The starting design is a 125-residue nanobody set against a bacterial superfamily II DNA helicase, possibly just one domain of it.

Target sequence: MSDGQVFVIDRVVTKPGSARRFVDSYLAEYAPGARERGMTLRDVLVSPPIWFDDEVNTITITWTLPSVQAWWEMTWQGRPDPGLGEWWSRISDLVVERSRSFAAAAHDVDDLCDV

Starting nanobody: QVQLVETGGGLVQPGGSLRLSCTASGFTVNRYAMNWVRQAPGKGLEWLSGIAPLINLTYYADSVKGRFTISRDNAKNTLYLQMNSLQPDDTAVYFCAKEPFIDLFEDDWLLHAIWGQGTQVTVSS

The predicted pose of the binder on its target:
């Protein structure tokens, strides 16, 4: 089994004035299911650290999982659930762009892959 | 140059078994998440099973758990789906799919997957 903590990092650029609503909806509506699939919330960061009324904010959300295996289990638990895509579609009214990264600490990378 | 070819479909009686094969060229199946998906007549795509790159971790949709088994043979660069206890509502075209990059949101994978042509499975008396 793969050992070593891994991370899921969401970066969301919100439409002007939409950052607080996005964060509130993400934490209230998306996060509970993400926890049930095995992710632990580490950080929710707002950049710049001001809730703009009429400017863009960037939100960075970091989740952890205990292993690469846990990441696959989380991923495939969500695969048959149409509600996840539906949520992202609904929230898109608040979003300019979004990306997701799957990552590990650099010093762990060699141990996580058997190539 | 990346190509997936499904074979092994056919007509089978209820309760029967089939093994589907998906032979890959242009990439190494062990290095990517590989999936089986089906499309029944007049219906949308249904994800059935996945196998993780490099590790022997598999997952199954509830509709097939306990009846279907995904596996791979790295020497033959081939993915398999062993289907047991087949019933008429398993009738569908079955596709294998290569997942692209794993840095995707839950809703992205289908848009970026590479698909085979599919193989028809028909379960009837």
């Amino acid at each position: 089994m793969s050992d070593g903590q891994v991370f899921v990092i969401d970066r969301v650029v919100t439409k002007p004035g939409s950052a607080r609503r996005f964060v509130d909806s993400y934490l209230a509506e998306y996060a509970p299911g993400a926890r049930e699939r095995g992710m632990t919330l580490r950080d929710v960061l707002v950049s710049p650290p001001i809730w703009f009324d009429d400017e863009v904010n960037t939100i960075t959300i970091t989740w952890t999982l205990p292993s690469v295996q846990a990441w696959w289990e989380m991923t495939w638990q969500g695969r048959p659930d149409p509600g996840l895509g539906e949520w992202w579609s609904r929230i898109s009214d608040l979003v300019v762009e979004r990306s997701r990264s799957f990552a590990a600490a650099a010093h762990d990378v060699d141990d996580l892959c058997d190539v | 140059q990346v190509q997936l070819v499904e074979t092994g479909g056919g007509l089978v009686q209820p309760g029967g078994s089939l093994r589907l094969s998906c032979t890959a060229s242009g990439f190494t199946v062990n290095r990517y998440a590989m999936n089986w998906v089906r499309q029944a007549p007049g219906k949308g795509l249904e994800w059935l099973s996945g196998i993780a790159p490099l590790i022997n971790l598999t997952y199954y949709a509830d509709s097939v758990k306990g009846r279907f088994t995904i596996s791979r043979d790295n020497a033959k660069n081939t993915l398999y789906l062993q289907m047991n206890s087949l019933q008429p509502d398993d009738t569908a075209v079955y596709f294998c799919a290569k997942e692209p990059f794993i840095d995707l949101f839950e809703d992205d994978w289908l848009l970026h997957a590479i698909w085979g042509q599919g193989t028809q499975v028909t379960v009837s008396s």

All structures and outcomes here are computed predictions, unverified by measurement. Numbering is sequential along each chain, with no antibody scheme, and residues are the binder's unless marked as the target's.

CDR1, CDR2 and framework residue W47 rest on a helical stretch bearing target W72, W76 and R79. CDR3 reaches across to the strand running from target R98 to F102. Each step edits the baseline, the best design so far.

Step 1. Y59 in CDR2 lies against target W76 and Q77, and E99 in CDR3 forms a salt bridge with target R79. What's the effect of Y59F with E99L on binding?

Prediction: Negative. F59 keeps only target W76, and L99 scarcely reaches target R79. Both edits remove polar groups, so either could be responsible.

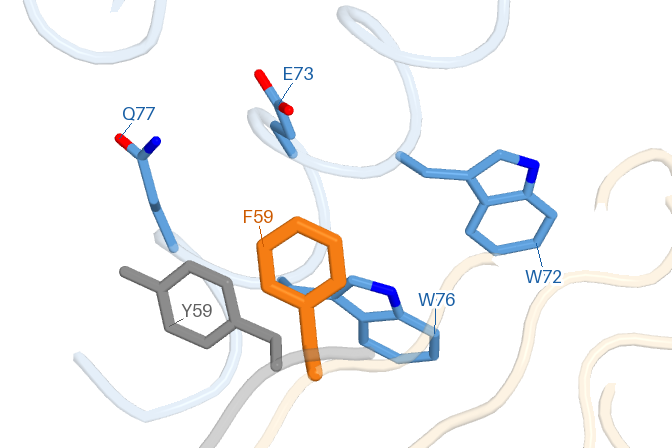
Y59F beside target W72, E73, W76 and Q77, with the old side chain gray, the new one orange and target residues blue. The close-ups each come from a single predicted structure, whose polar contacts are dashed; the text counts only contacts that most of the models share.

Step 2. In CDR2, A52 touches target W72 and W76, and L57 touches both plus target Q69. Following A52M and L57M, how does the binder compare with the baseline?

Prediction: It binds worse in the model. The pose shifts, neither methionine touches target W76, and N35 loses its hydrogen bond to target R79. Position 52 may lack room for a long side chain, though the edits aren't separated.

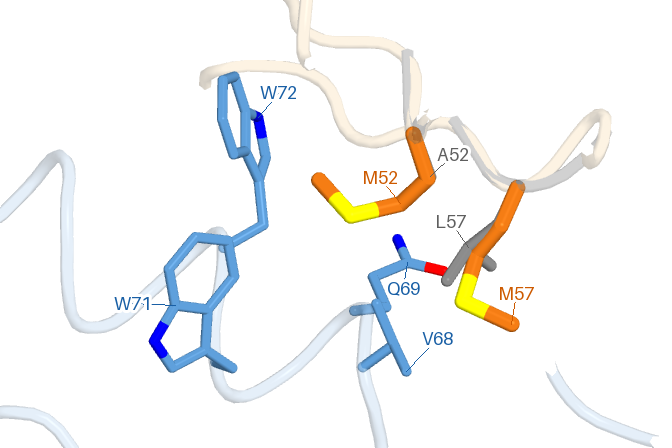
A52M and L57M near target V68, Q69, W71 and W72, with the old binder laid onto the new pose.

Step 3. E99 still pairs with target R79. Would E99K leave the binder binding any differently?

Prediction: Yes, more weakly, as modelled. K99 finds no lasting partner, and I102 loses target W71, W72 and F102. A positive charge probably suits the neighbouring arginine poorly.

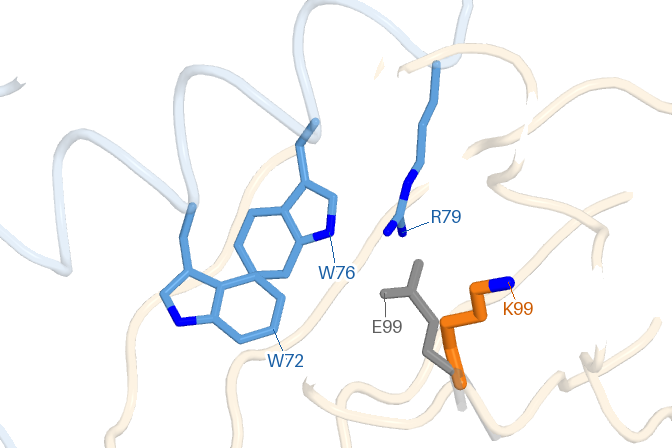
E99K with target W72, W76 and R79.

Step 4. F101 in CDR3 has no consistent contact with the target. True or false: with F101W, the binder no longer binds as well as the baseline?

Prediction: False; it is expected to bind better, and F101W is carried forward. W101 meets target F102, probably because its larger ring reaches farther. A33 and N35 gain target W76 and L54 gains target C113, although L57 and I102 give up some packing.

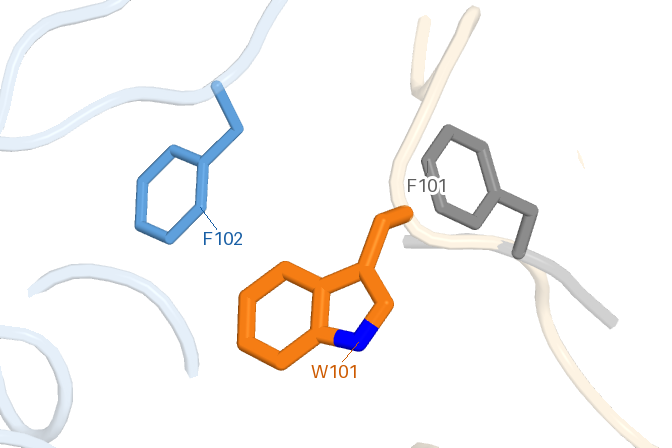
F101W with target F102.

Step 5. W101 rests on target F102, while D107 in CDR3 touches target G85 and W88 and pairs with target R98. Does W101F with D107V raise, lower or preserve binding?

Prediction: It lowers computed binding. F101 only grazes target W72. V107 sits against target L84, G85 and W88 but cannot form a salt bridge. Undoing the previous gain could be explanation enough, so valine's share is unclear.

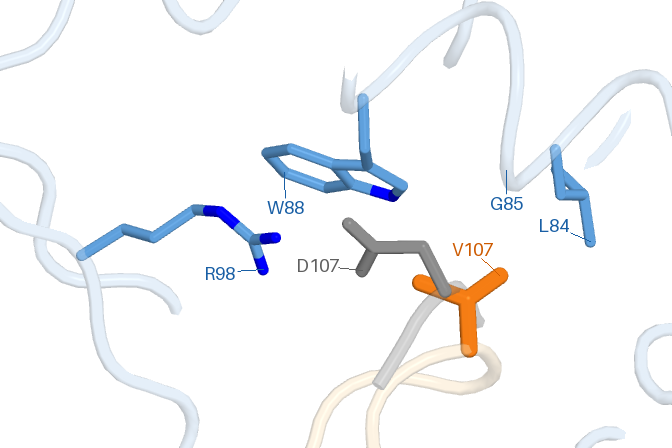
D107V with target L84, G85, W88 and R98.

Step 6. L54 in CDR2 touches target C113, and D108 in CDR3 just brushes target R98. Is L54F with D108G expected to increase affinity?

Prediction: Yes, an increase is expected, and both edits join the baseline. F54 still touches target C113 and G108 has no stable partner, so the contacts don't explain the gain. A broader nonpolar surface or a more flexible loop might contribute.

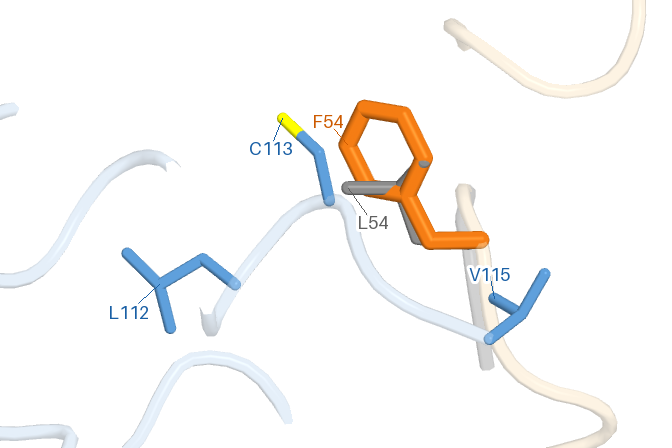
L54F with target L112, C113 and V115.

Step 7. A113 in CDR3 makes no regular contact with the target. How does A113L affect binding?

Prediction: Negative. L113 makes none either. Some contacts appear elsewhere, but N35 and W47 lose target R79, and A33 loses target W76. The added bulk may act indirectly, by changing how CDR3 sits.

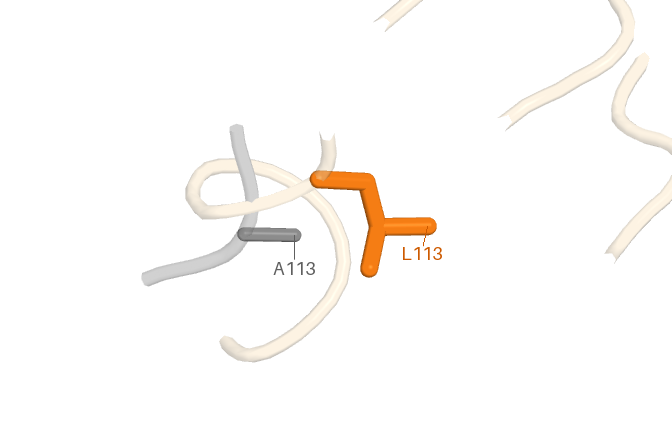
A113L, with no target residue close enough to draw.

Step 8. Y59 touches target W76 and hydrogen-bonds to target Q77; D107 meets target G85, W88 and R98. After Y59T and D107W, how does binding compare with the baseline?

Prediction: Modelled binding is worse. T59 retains only target W76, and W107 only target G85. Losing either the hydrogen bond or the salt bridge could matter, and the large tryptophan finds no new partner.

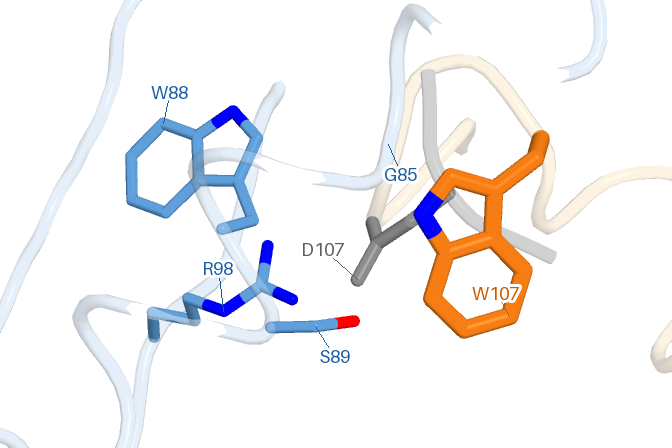
D107W with target G85, W88, S89 and R98.

Step 9. L57 now lies against target Q69 and E73. Would L57W make the binder bind any differently?

Prediction: No, essentially no change is expected, and the baseline stays. W57 adds target W72 and W76, while L104 loses a backbone hydrogen bond to target R100. These changes may offset each other.

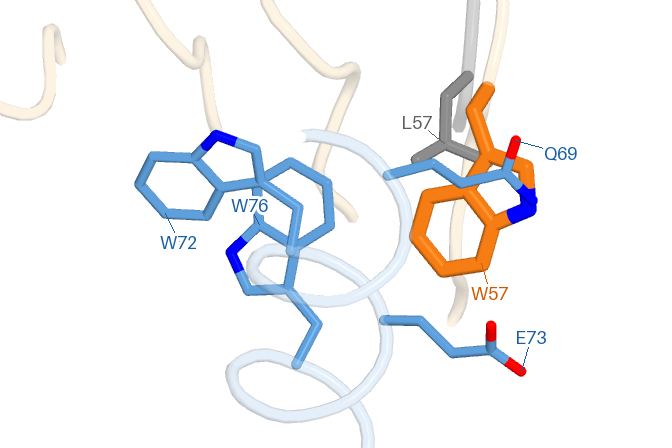
L57W with target Q69, W72, E73 and W76.

Step 10. R31 in CDR1 has no lasting partner on the target. True or false: with R31H, the binder falls short of the baseline?

Prediction: False; it is expected to bind about as well, and the edit isn't kept. H31 also lacks a partner, which probably explains the tolerance.

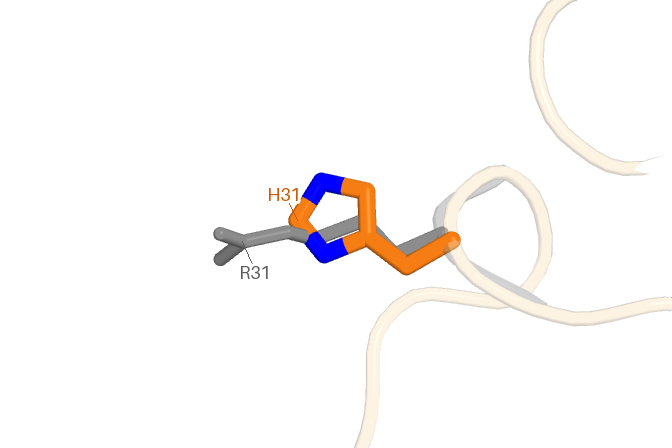
R31H, with no target residue near enough to show.

Step 11. In CDR3, W101 touches target F102 and W109 touches target R79. Does W101F with W109F raise, lower or preserve binding?

Prediction: It lowers modelled binding. F109 still reaches target R79, but F101 loses its contact. Together with step 4, this points toward position 101, without showing that W109F is harmless.

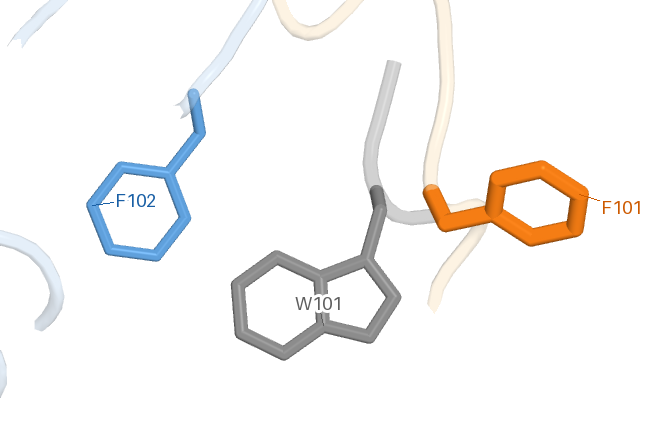
W101F with target F102.

Step 12. Neither N30 in CDR1 nor N56 in CDR2 consistently touches the target. Is N30R with N56D expected to increase affinity?

Prediction: No; little change is expected, and the baseline stands. R30 hydrogen-bonds to the backbone of target C113 and V115, while D56 has no partner. Bonds to a chain end that is probably mobile and exposed may be worth little.

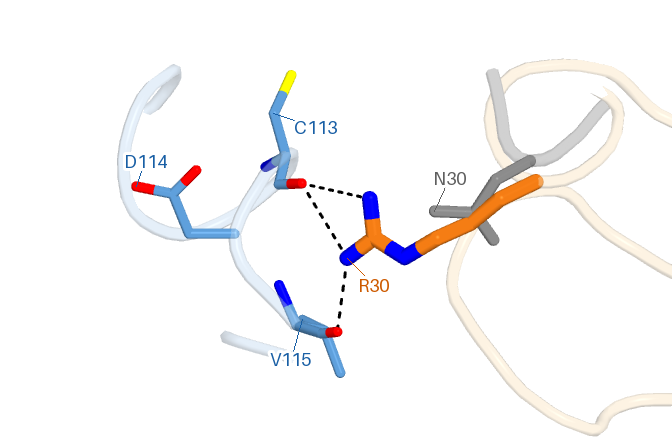
N30R with target C113, D114 and V115.

Step 13. E99 touches target W72 and pairs with target R79, against which W109 also lies. What's the effect of E99Y with W109Q on binding?

Prediction: Negative. Y99 touches target R79 without a salt bridge, and Q109 merely skims target R98. Arginine often favors an acid and an aromatic face nearby, so either edit could be costly.

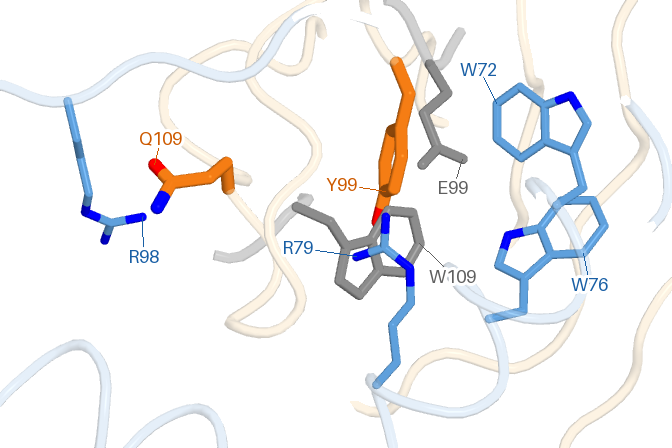
E99Y and W109Q with target W72, W76, R79 and R98.

Step 14. V29 in CDR1, like N56, has no stable contact with the target. Following V29F and N56D, how does the binder compare with the baseline?

Prediction: It binds better in the model, and both edits are kept. Neither new residue holds the target, so the effect seems indirect. I55 gains target V68, W101 gains target W72, and L104 bonds backbone to backbone with target R100, while D103 and L104 shed other contacts. Step 12 hints that V29F matters more, but neither edit is tested alone.

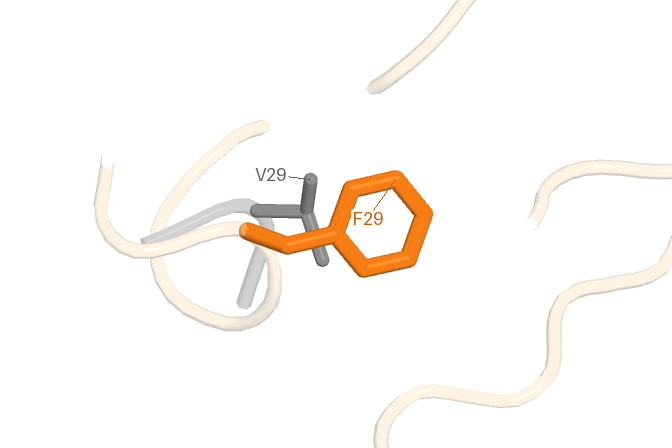
V29F, with no target residue close enough to draw.

Step 15. Y59 rests on target W76 and Q77. Would Y59T alone leave binding any different?

Prediction: Yes, weaker binding is expected. T59 keeps target W76 but loses target Q77, with no other contacts changing. Threonine is probably too short to span both.

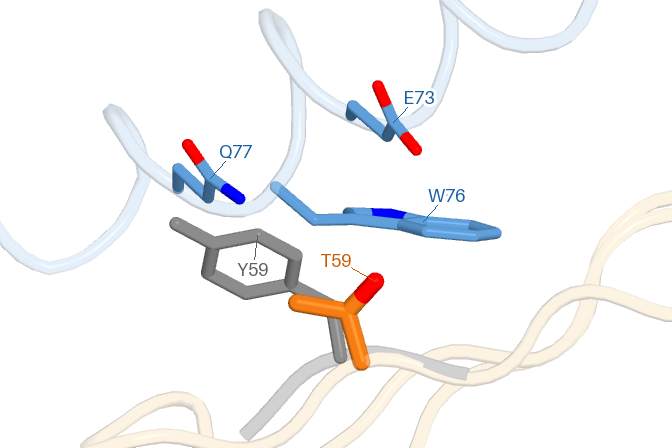
Y59T with target E73, W76 and Q77.

Step 16. W101 touches target W72 and F102, and F105 in CDR3 nestles among target D10, W88, R98, S99 and R100. True or false: with W101F and F105Y, the binder no longer binds as well?

Prediction: True, it is expected to bind far less well. F101 loses its partners, while Y105 keeps its neighbours and adds a hydrogen bond to the backbone of target S99. The drop exceeds those in other steps containing W101F, so the hydroxyl may be costly to bury, though the baseline differs too.

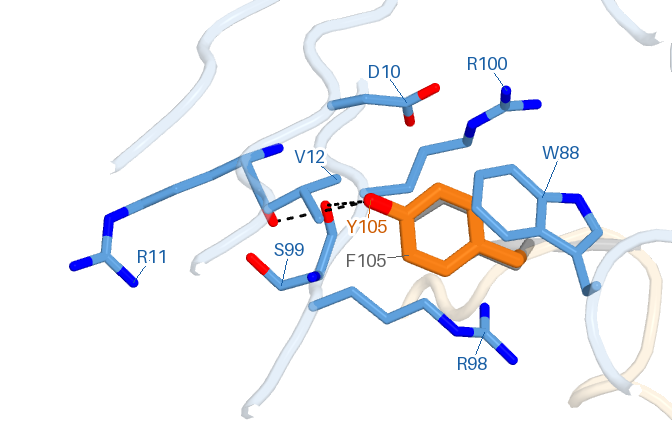
F105Y with target D10, W88, R98, S99 and R100.

Step 17. N35 in CDR1 hydrogen-bonds to target W76 and R79, and D103 in CDR3 bonds backbone to backbone with target R100. Does N35D with D103G raise, lower or preserve binding?

Prediction: It lowers computed binding. D35 forms a salt bridge with target R79 but loses target W76, and positions 103 and 104 lose their backbone bonds to target R100. Glycine may loosen this stretch, although its effect isn't isolated.

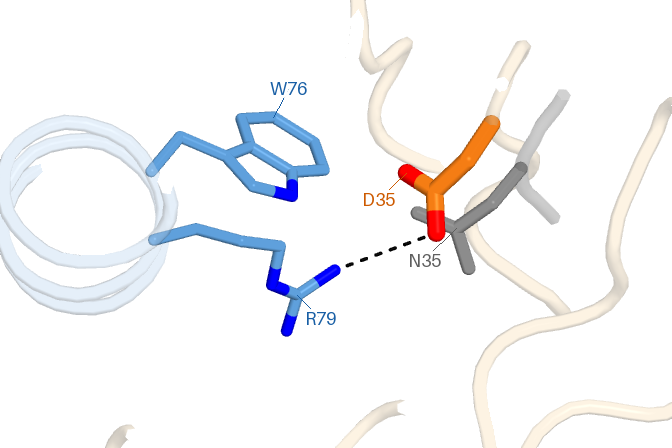
N35D with target W76 and R79.

Step 18. P53 in CDR2 touches target W72. L104 in CDR3 lies against target W71, R100 and F102 and bonds to the strand's backbone. Is P53I with L104D expected to increase affinity?

Prediction: No; a large decrease is expected. I53 leaves target W72 and only grazes target C113 and V115, while D104 keeps just the backbone bond. A charge probably fits poorly among aromatic rings, and losing proline may also reshape CDR2.

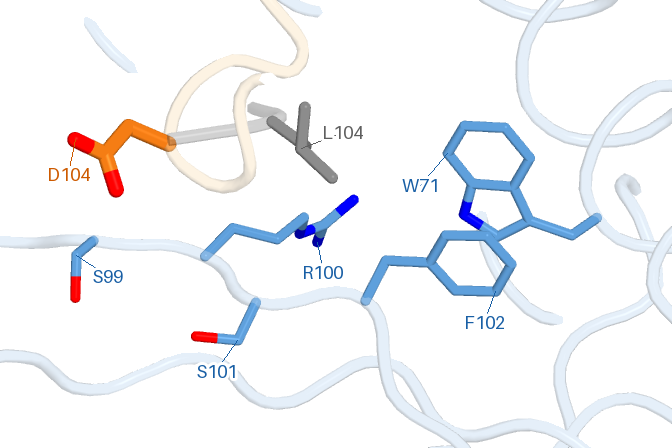
L104D with target W71, S99, R100, S101 and F102.

The best design overall comes from step 14 and carries V29F, L54F, N56D, F101W and D108G. It is predicted to bind far better than the start, with a confidently modelled interface.

Final nanobody: QVQLVETGGGLVQPGGSLRLSCTASGFTFNRYAMNWVRQAPGKGLEWLSGIAPFIDLTYYADSVKGRFTISRDNAKNTLYLQMNSLQPDDTAVYFCAKEPWIDLFEDGWLLHAIWGQGTQVTVSS

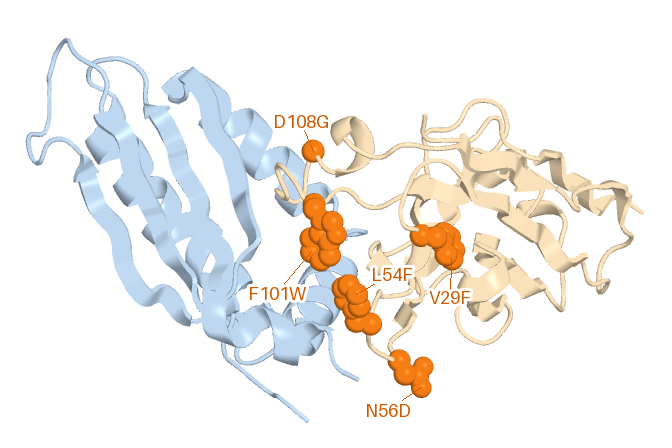
The final complex, with the target pale blue, the binder pale orange and side chains that differ from the start as orange spheres.

Against this target, the predictions most directly favor tryptophan at 101 to reach target F102, glutamate at 99 to pair with target R79, and tyrosine at 59 to span target W76 and Q77. Combined edits suggest keeping small A52, rigid P53, hydrogen-bonding N35 and aromatic W109 against the helical stretch. Along the strand, they favor D103 and nonpolar L104 with their backbone bonds, F105 in its pocket, and acidic D107 beside target R98. E106 pairs with target R37 and R100 but is untested. F54 with G108, and F29 with D56, are favored as pairs.

The predictions disfavor a positive charge at 99, smaller side chains at 59 or 101, bulk at 113 and, less certainly, a charge at 104 or a hydroxyl at 105. Extra contacts from positions 30 and 57 bring no clear predicted gain.